The binder covers a mostly helical surface of the addiction module antidote protein, where aromatic side chains and alanines form a hydrophobic patch bordered by acidic residues, an arginine and a loop near the N-terminus.

Target sequence: MPIETAPFDAADYLGTPEAQAEYLAAALETGDTADITRALGTLSRARGMSRVAEEAGISRVGLYKAVSENGDPRLSTLLGVARALGLRLTVLPAE

Starting minibinder, 65 residues: SKERLKLFLIAIFLLSNFAKNVKEKGKDEAMKILKKRAAKSEVGKKDPAIFADFFKKHSDWINSQ

Backbone model:
Amino acid sequence: MPIETAPFDAADYLGTPEAQAEYLAAALETGDTADITRALGTLSRARGMSRVAEEAGISRVGLYKAVSENGDPRLSTLLGVARALGLRLTVLPAE
Amino acid sequence: SKERLKLFLIAIFLLSNFAKNVKEKGKDEAMKILKKRAAKSEVGKKDPAIFADFFKKHSDWINSQ
């Protein structure tokens, strides 16, 4: 996949539910809140910010803040965004 | 195949984060994070060399950040 010197936006590669799920999974593996909210932001841009906000039941401004790297969304917001992206969150035992 | 798609998407996530981490934390720290997270990923655990090859293939882009 050539990304040499060209501008890079991960959203350009996230058009399918499988790609979206794997991208979020990679972010979740880090355990880093900023990585996770940034990934949700990228996924939300790929799906459409206004659509995601509507489906998550929050304002567009609220969504933008929640999925920024400095966002700290409530659990309900996180779950609403995941649902709007067509994703289901689950847990596995830690290794 | 599912395995190639998973590799590609993990790589895209890691490189997107790398570019952002360079701006926020400097290139040296961003490289440490990139390598650490690649090694800890599901794919990197199974095949530790796979991301080294990927990063080498894209080294010009990585170095330009």
């Amino acid at each position: 996949m050539p990304i040499e010197t060209a501008p890079f936006d991960a959203a350009d590669y996230l058009g399918t539910p499988e790609a979206q799920a794997e991208y979020l999974a990679a972010a979740l593996e880090t355990g880093d809140t900023a990585d996770i909210t940034r990934a949700l932001g990228t996924l939300s841009r790929a799906r459409g910010m206004s659509r995601v906000a509507e489906e998550a039941g929050i304002s567009r401004v609220g969504l933008y803040k929640a999925v920024s790297e400095n966002g700290d969304p409530r659990l309900s917001t996180l779950l609403g965004v995941a649902r709007a992206l067509g994703l289901r969150l689950t847990v596995l035992p830690a290794e | 195949s599912k395995e190639r798609l998973k590799l590609f998407l993990i790589a895209i996530f890691l490189l997107s984060n790398f570019a952002k981490n360079v701006k926020e934390k400097g290139k040296d720290e961003a490289m440490k994070i990139l390598k650490k997270r690649a090694a800890k990923s599901e794919v990197g655990k199974k095949d530790p060399a796979i991301f080294a090859d990927f990063f080498k293939k894209h080294s010009d882009w990585i170095n330009s950040q």

All structures and outcomes here are computed, so each change in binding is a prediction rather than a measurement.

## Ser16 to Ile

Binder Ser16, in helix 1, becomes Ile; its contacts are unknown because the starting design cannot be placed reliably on the target. Predicted binding is reduced. The candidate's placement is also uncertain, leaving no structural explanation.

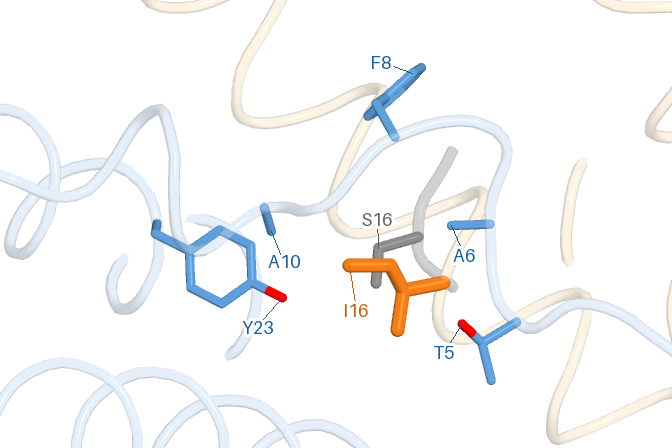
Ser16 to Ile, with the old side chain gray, the new one orange, and target Thr5, Ala6, Phe8, Ala10 and Tyr23 blue. In every panel, a dashed line is a polar contact in that particular model; only those that persist from model to model count as bonds in the text.

## Asn17 to Gln

The next binder residue, Asn17, also without assignable contacts, is lengthened to Gln. The substitution is predicted to be neutral. No dependable binding mode emerges, and the starting design remains the current lead.

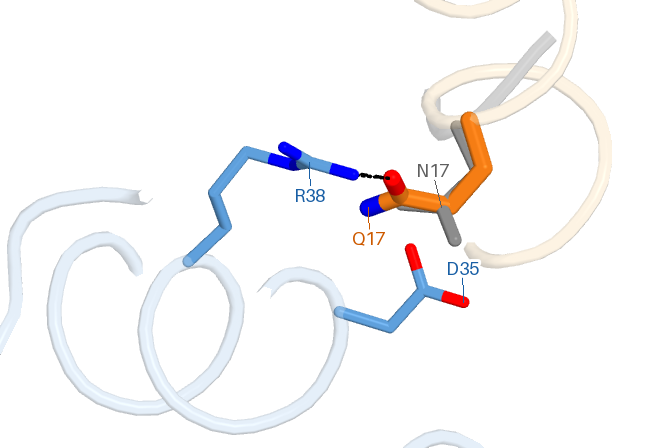
Asn17 to Gln, with target Asp35 and Arg38.

## Lys20 to His

Binder Lys20, whose helix 1 contacts are likewise undefined, becomes His. Predicted binding is greatly improved, and this candidate becomes the current lead. The binder now has a well-defined position, with His20 lying against target Arg38 and Glu69 and hydrogen bonding to Arg38. A largely neutral ring probably suits this mixed-charge site better than a lysine, which the arginine would repel.

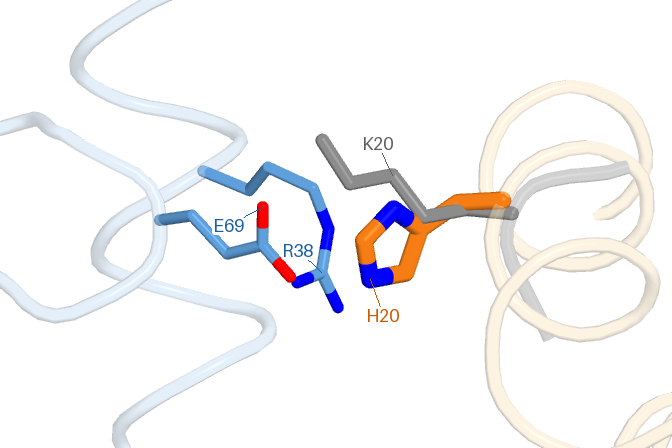
Lys20 to His, with target Arg38 and Glu69.

## Trp61 to Tyr

Binder Trp61, in helix 4, rests on target Ile3 and Phe8 and hydrogen bonds to the Glu4 backbone. Replacing it with Tyr leaves predicted binding essentially unchanged. The tyrosine lies along target Ala6, Pro7 and Phe8, apparently trading one set of loop contacts for a comparable one.

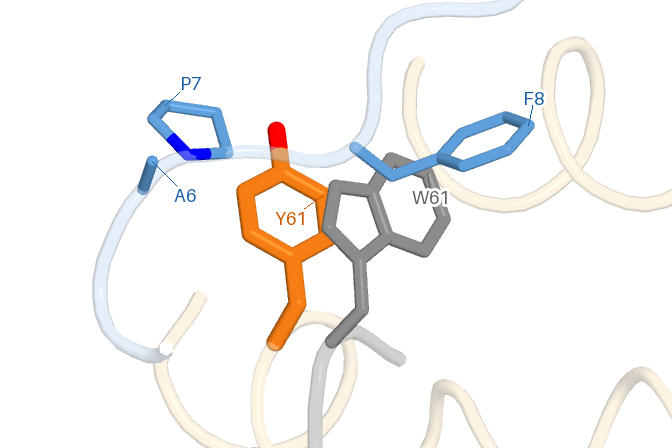
Trp61 to Tyr, with the old binder overlaid on the new pose beside target Ala6, Pro7 and Phe8.

## Trp61 to Leu

Leu replaces the same binder tryptophan, removing the ring that meets target Ile3, Glu4 and Phe8. This is predicted to be tolerated, without gain. Leu61 only grazes target Ala6 while contacts elsewhere shift, suggesting that a large ring is dispensable here.

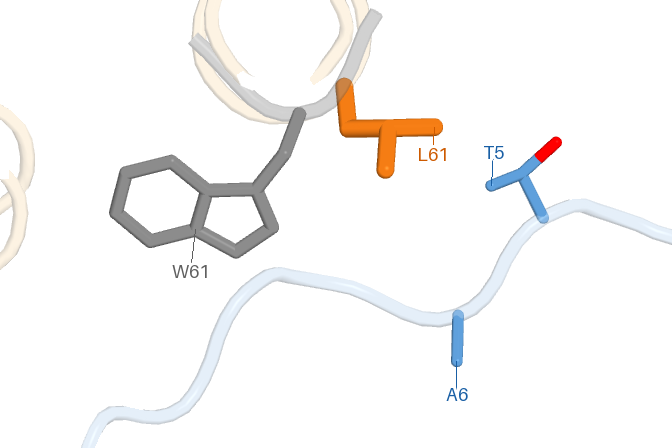
Trp61 to Leu, with the old binder overlaid on the new pose beside target Thr5 and Ala6.

## Lys6 to Asn

Binder Lys6, early in helix 1, lies against target Glu22 and is changed to Asn. The candidate ranks far lower. Asn6 still reaches Glu22, but binder Leu5, Leu9 and His20 lose their packing with target Glu18, Tyr23 and Glu69, respectively. A long, positive side chain may hold the helix against this acidic edge.

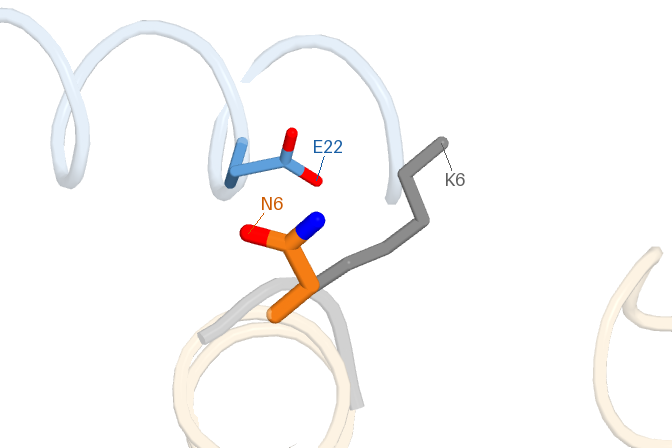
Lys6 to Asn, with target Glu22.

## Trp61 to Ser

Binder Trp61, still against target Ile3, Glu4 and Phe8, is cut back to Ser. The substitution is predicted to be beneficial and joins His20 in the current lead. Ser61 hydrogen bonds to the backbone of target Ala6. Binder Phe13, Ser16 and Phe54 gain contacts with target Asp35, Tyr23 and Phe8, respectively, while binder Ile12 and Ser16 leave that Phe8 and His20 loses its hydrogen bond to target Arg38. The Phe13 and Ser16 gains also occur with Leu61, so the advantage may come from a small polar residue fitting the loop backbone.

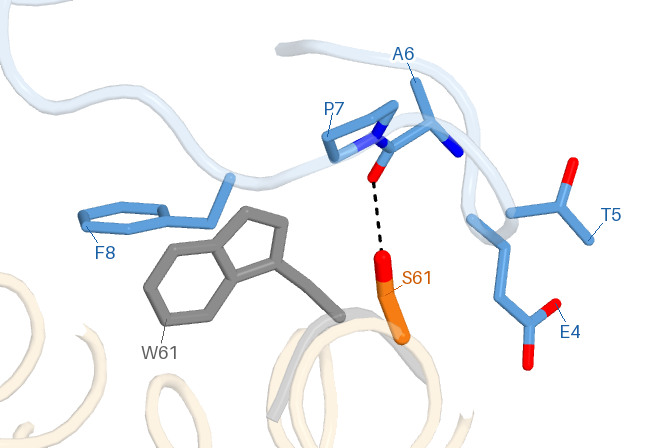
Trp61 to Ser, with the old binder overlaid on the new pose beside target Glu4 through Phe8.

## Ile12 to Val

Binder Ile12, in the middle of helix 1, sits against target Ala10, Tyr13 and Tyr23 and is shortened to Val. Predicted binding is improved, and Val12 is carried forward. It keeps the same partners, and binder His58 now meets target Tyr13. Removing a methyl group may let the surfaces settle closer.

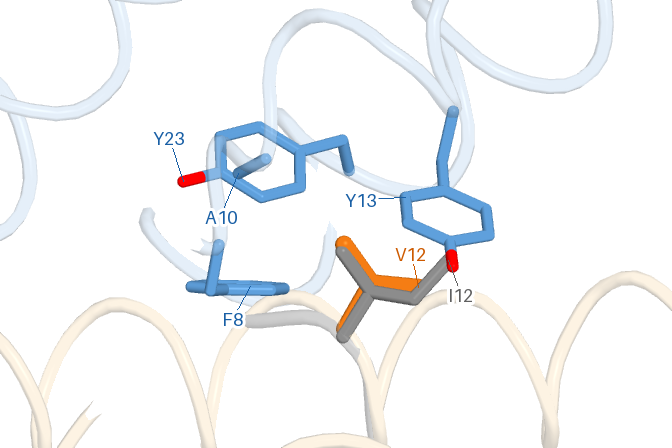
Ile12 to Val, with target Phe8, Ala10, Tyr13 and Tyr23.

## Asp60 to Ala

Binder Asp60, in helix 4, has no lasting contact with the target and becomes Ala. Predicted binding is unchanged. The alanine also stays clear, consistent with a position outside the interface.

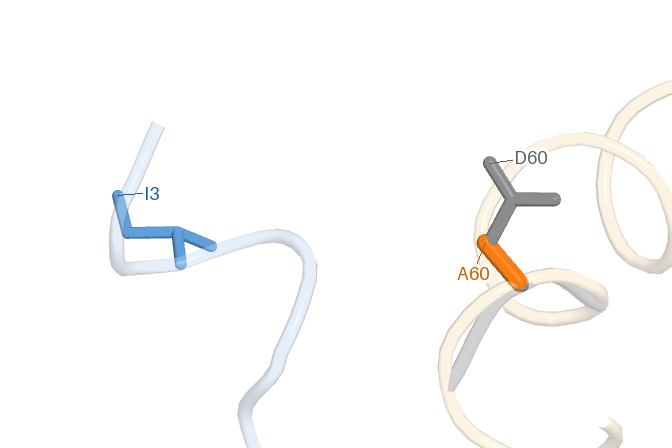
Asp60 to Ala, with target Ile3.

## His20 to Glu

In the current lead, binder His20 leans on target Arg38 and hydrogen bonds to Glu69. Changing it to Glu is expected to hurt. Glu20 only brushes Arg38 and loses the bond to Glu69, whose negative charge probably repels it. Neither Lys nor Glu appears to match histidine between these opposite charges.

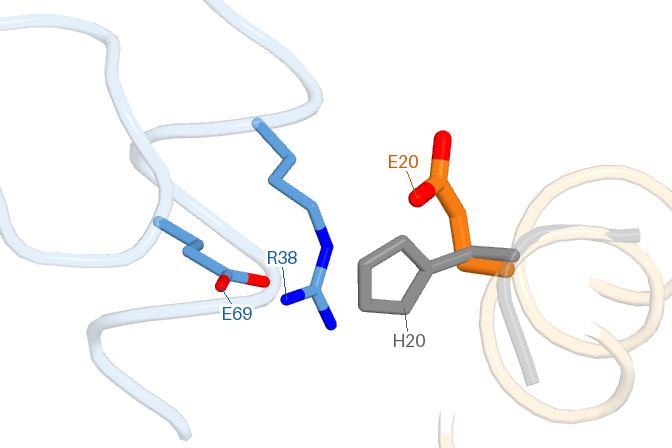
His20 to Glu, with target Arg38 and Glu69.

## Leu9 to His

His replaces binder Leu9, which nestles among target Ala19, Glu22 and Tyr23 from helix 1. The candidate ranks lower. His9 retains only Ala19, and despite gains elsewhere, binder Leu5 and Phe13 part from target Glu18 and Asp35. A flat, polar ring likely fills this largely nonpolar site less well.

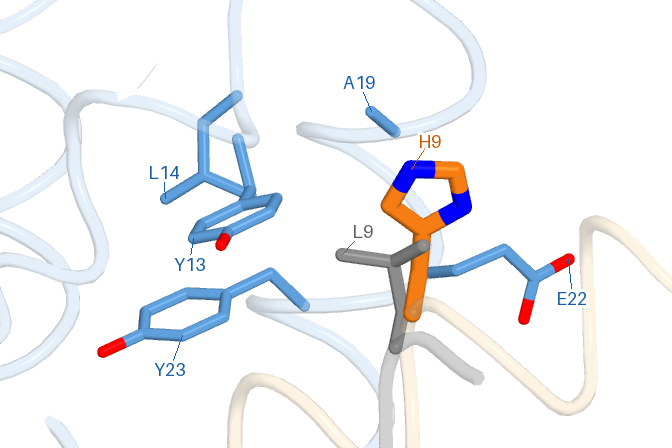
Leu9 to His, with target Tyr13, Leu14, Ala19, Glu22 and Tyr23.

## Arg37 to Ser

Binder Arg37, in helix 2, forms a salt bridge with target Asp35 and is changed to Ser. The effect is predicted to be neutral. The bridge disappears, while binder Asn17 gains a hydrogen bond to target Arg38. Either that bond compensates or the bridge contributes little.

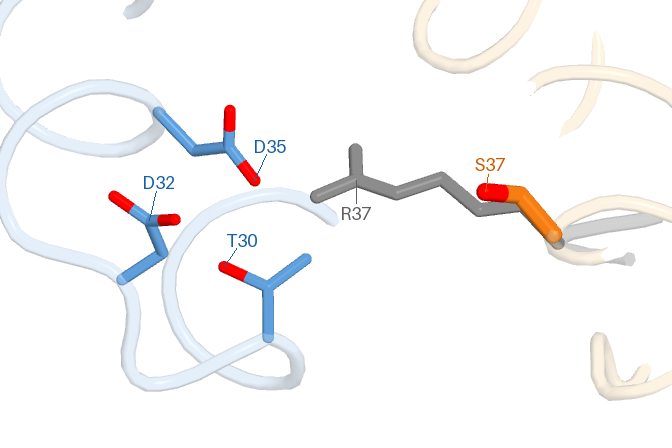
Arg37 to Ser, with target Thr30, Asp32 and Asp35.

## Val12 to Met

Binder Val12, seated on target Ala10, Tyr13 and Tyr23, becomes Met. This is predicted to be strongly deleterious. Met12 exchanges target Tyr23 for Phe8, and binder Leu5, Leu9 and Phe54 lose contact with target Glu18, Tyr23 and Tyr13. Together with the preference for Val over Ile, this suggests a tight space in which a longer chain pries the surfaces apart.

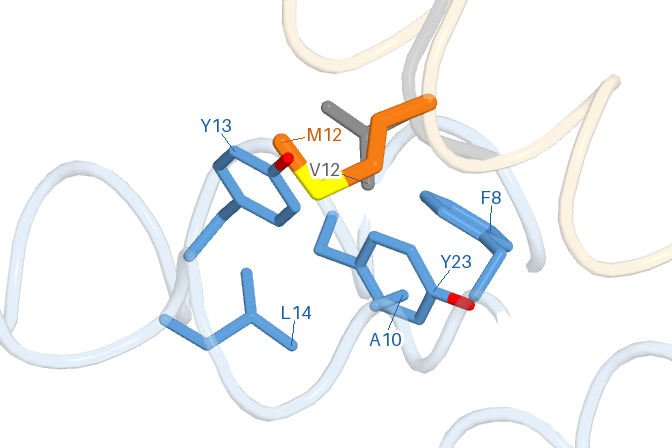
Val12 to Met, with target Phe8, Ala10, Tyr13, Leu14 and Tyr23.

## Lys57 to Arg

Binder Lys57, in helix 4, skims target Tyr13 and is replaced by Arg. The candidate ranks about level with the current lead. Arg57 meets target Glu4, with a hydrogen bond between their backbones, but contacts on this probably flexible terminus seem to add little.

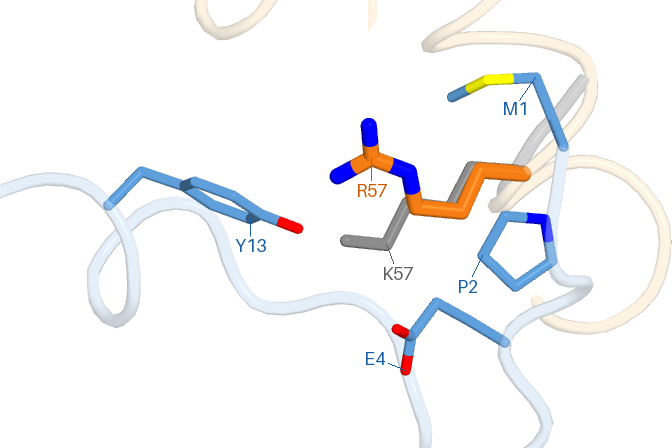
Lys57 to Arg, with target Met1, Pro2, Glu4 and Tyr13.

## Leu15 to Ile

Binder Leu15, in helix 1, touches target Phe8 and becomes its isomer Ile. Predicted binding is unchanged. Ile15 keeps that contact and binder Ser16 also reaches the ring, so either aliphatic shape appears adequate.

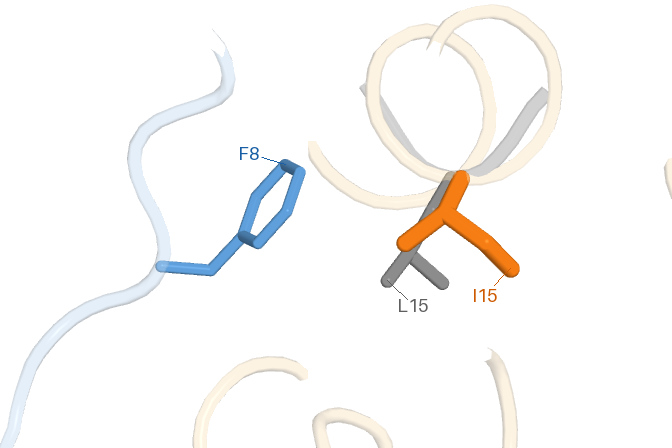
Leu15 to Ile, with target Phe8.

## Lys6 to Tyr

Tyr takes the place of binder Lys6 beside target Glu22. Predicted binding is reduced, although Tyr6 keeps the contact and binder Lys57 gains a hydrogen bond to target Tyr13. Both Tyr and Asn touch Glu22 yet rank below Lys, which points to positive charge as the useful feature.

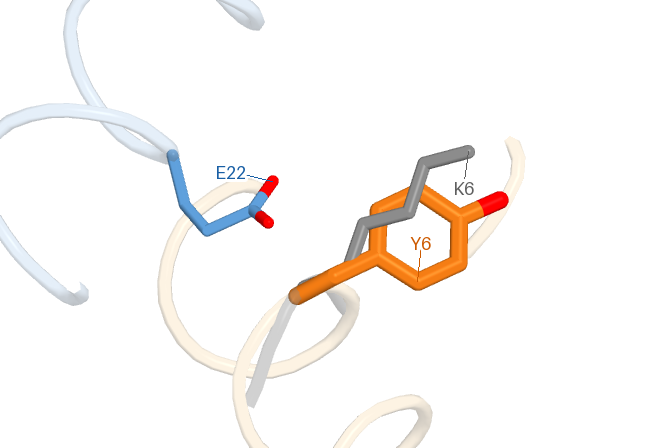
Lys6 to Tyr, with target Glu22.

## Lys57 to Gln

Binder Lys57, in marginal contact with target Tyr13, becomes uncharged Gln. The substitution is predicted to be neutral. Gln57 makes the same glancing contact, suggesting that charge matters little here.

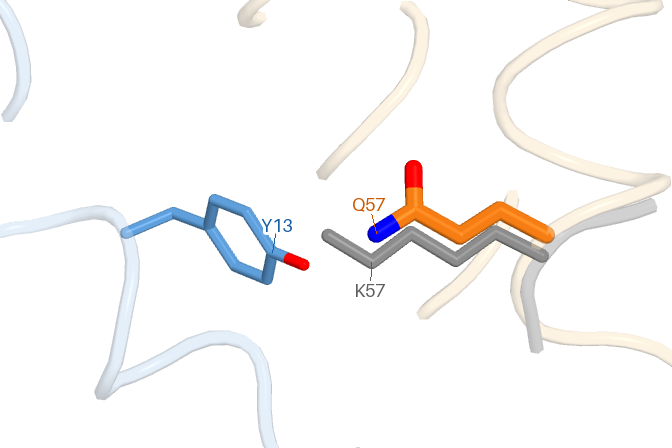
Lys57 to Gln, with target Tyr13.

## Ser16 to Val

Binder Ser16, which hydrogen bonds to target Tyr23 in the current lead, becomes Val. The change is predicted to be highly damaging. Val16 presses against target Phe8 and Tyr23 without that bond, and binder Val12 and His58 lose packing with target Ala10 and Tyr13. A branched, nonpolar residue probably crowds the site, which could also explain the earlier Ile result.

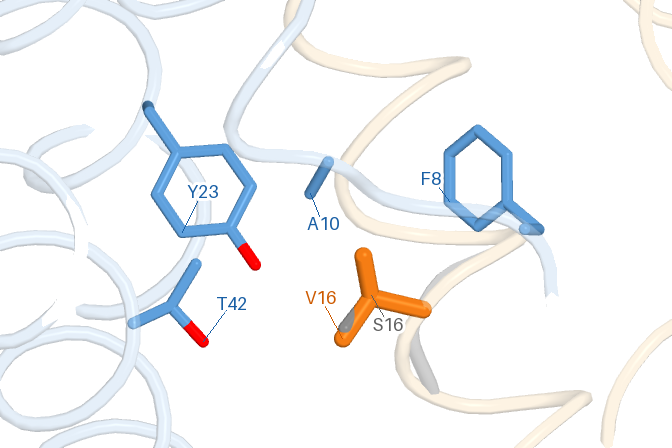
Ser16 to Val, with target Phe8, Ala10, Tyr23 and Thr42.

## Ser16 to Asp

Asp replaces binder Ser16, putting a carboxylate where the hydroxyl meets target Tyr23. The candidate ranks lower. Asp16 keeps the hydrogen bond, touches target Phe8 and Ala10 and forms a salt bridge with Arg38, while binder His58 loses packing with target Tyr13. The cost of partly burying a larger, charged group may outweigh the added contacts.

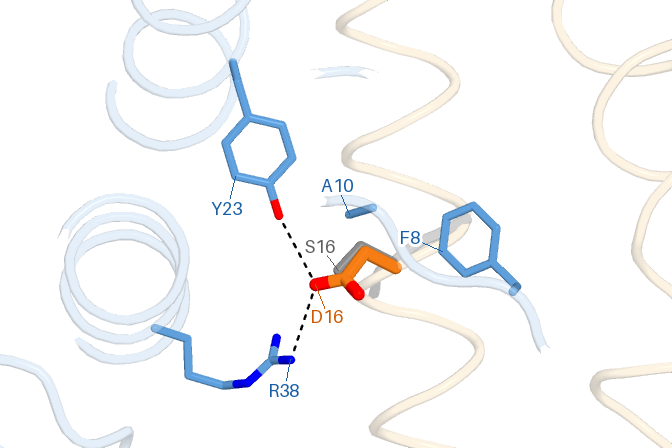
Ser16 to Asp, with target Phe8, Ala10, Tyr23 and Arg38.

## The highest-ranked design

The best design overall carries Lys20 to His, Trp61 to Ser and Ile12 to Val. Its predicted binding is far better than that of the start, and its interface is modelled with confidence.

Final sequence: SKERLKLFLIAVFLLSNFAHNVKEKGKDEAMKILKKRAAKSEVGKKDPAIFADFFKKHSDSINSQ

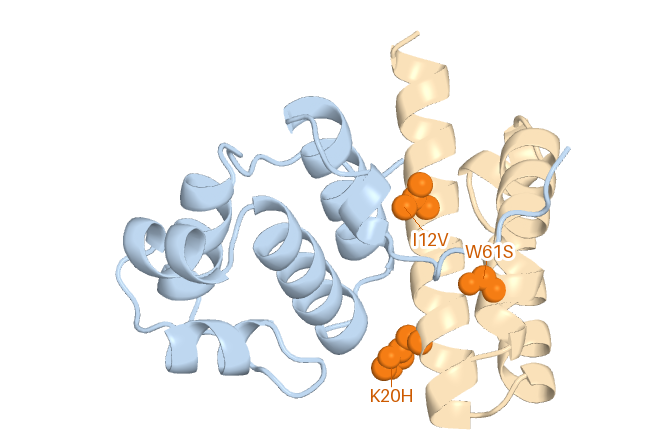
The final complex, with the target pale blue, the binder pale orange and side chains that differ from the start as orange spheres.

## What the predictions favor

Binder helix 1 carries most of the modelled interface. The predictions favor a positive Lys at position 6 beside target Glu22, an aliphatic Leu at 9 and a compact Val at 12 on the patch around target Tyr23, a small, uncharged Ser at 16 to hydrogen bond with that tyrosine, and His at 20 between target Arg38 and Glu69. In helix 4, a small polar Ser at 61 suits the backbone of the target's loop. Binder Phe13 covers the surface around target Ala26, and binder Phe54 and His58 cover target Phe8 and Tyr13, though these positions are untested.

Binder positions 15, 37, 57 and 60 accept the substitutions tried. The predictions argue against losing the charge at 6, a polar ring at 9, extra length at 12, branching or negative charge at 16, and Lys or Glu at 20, even where the replacement makes new contacts.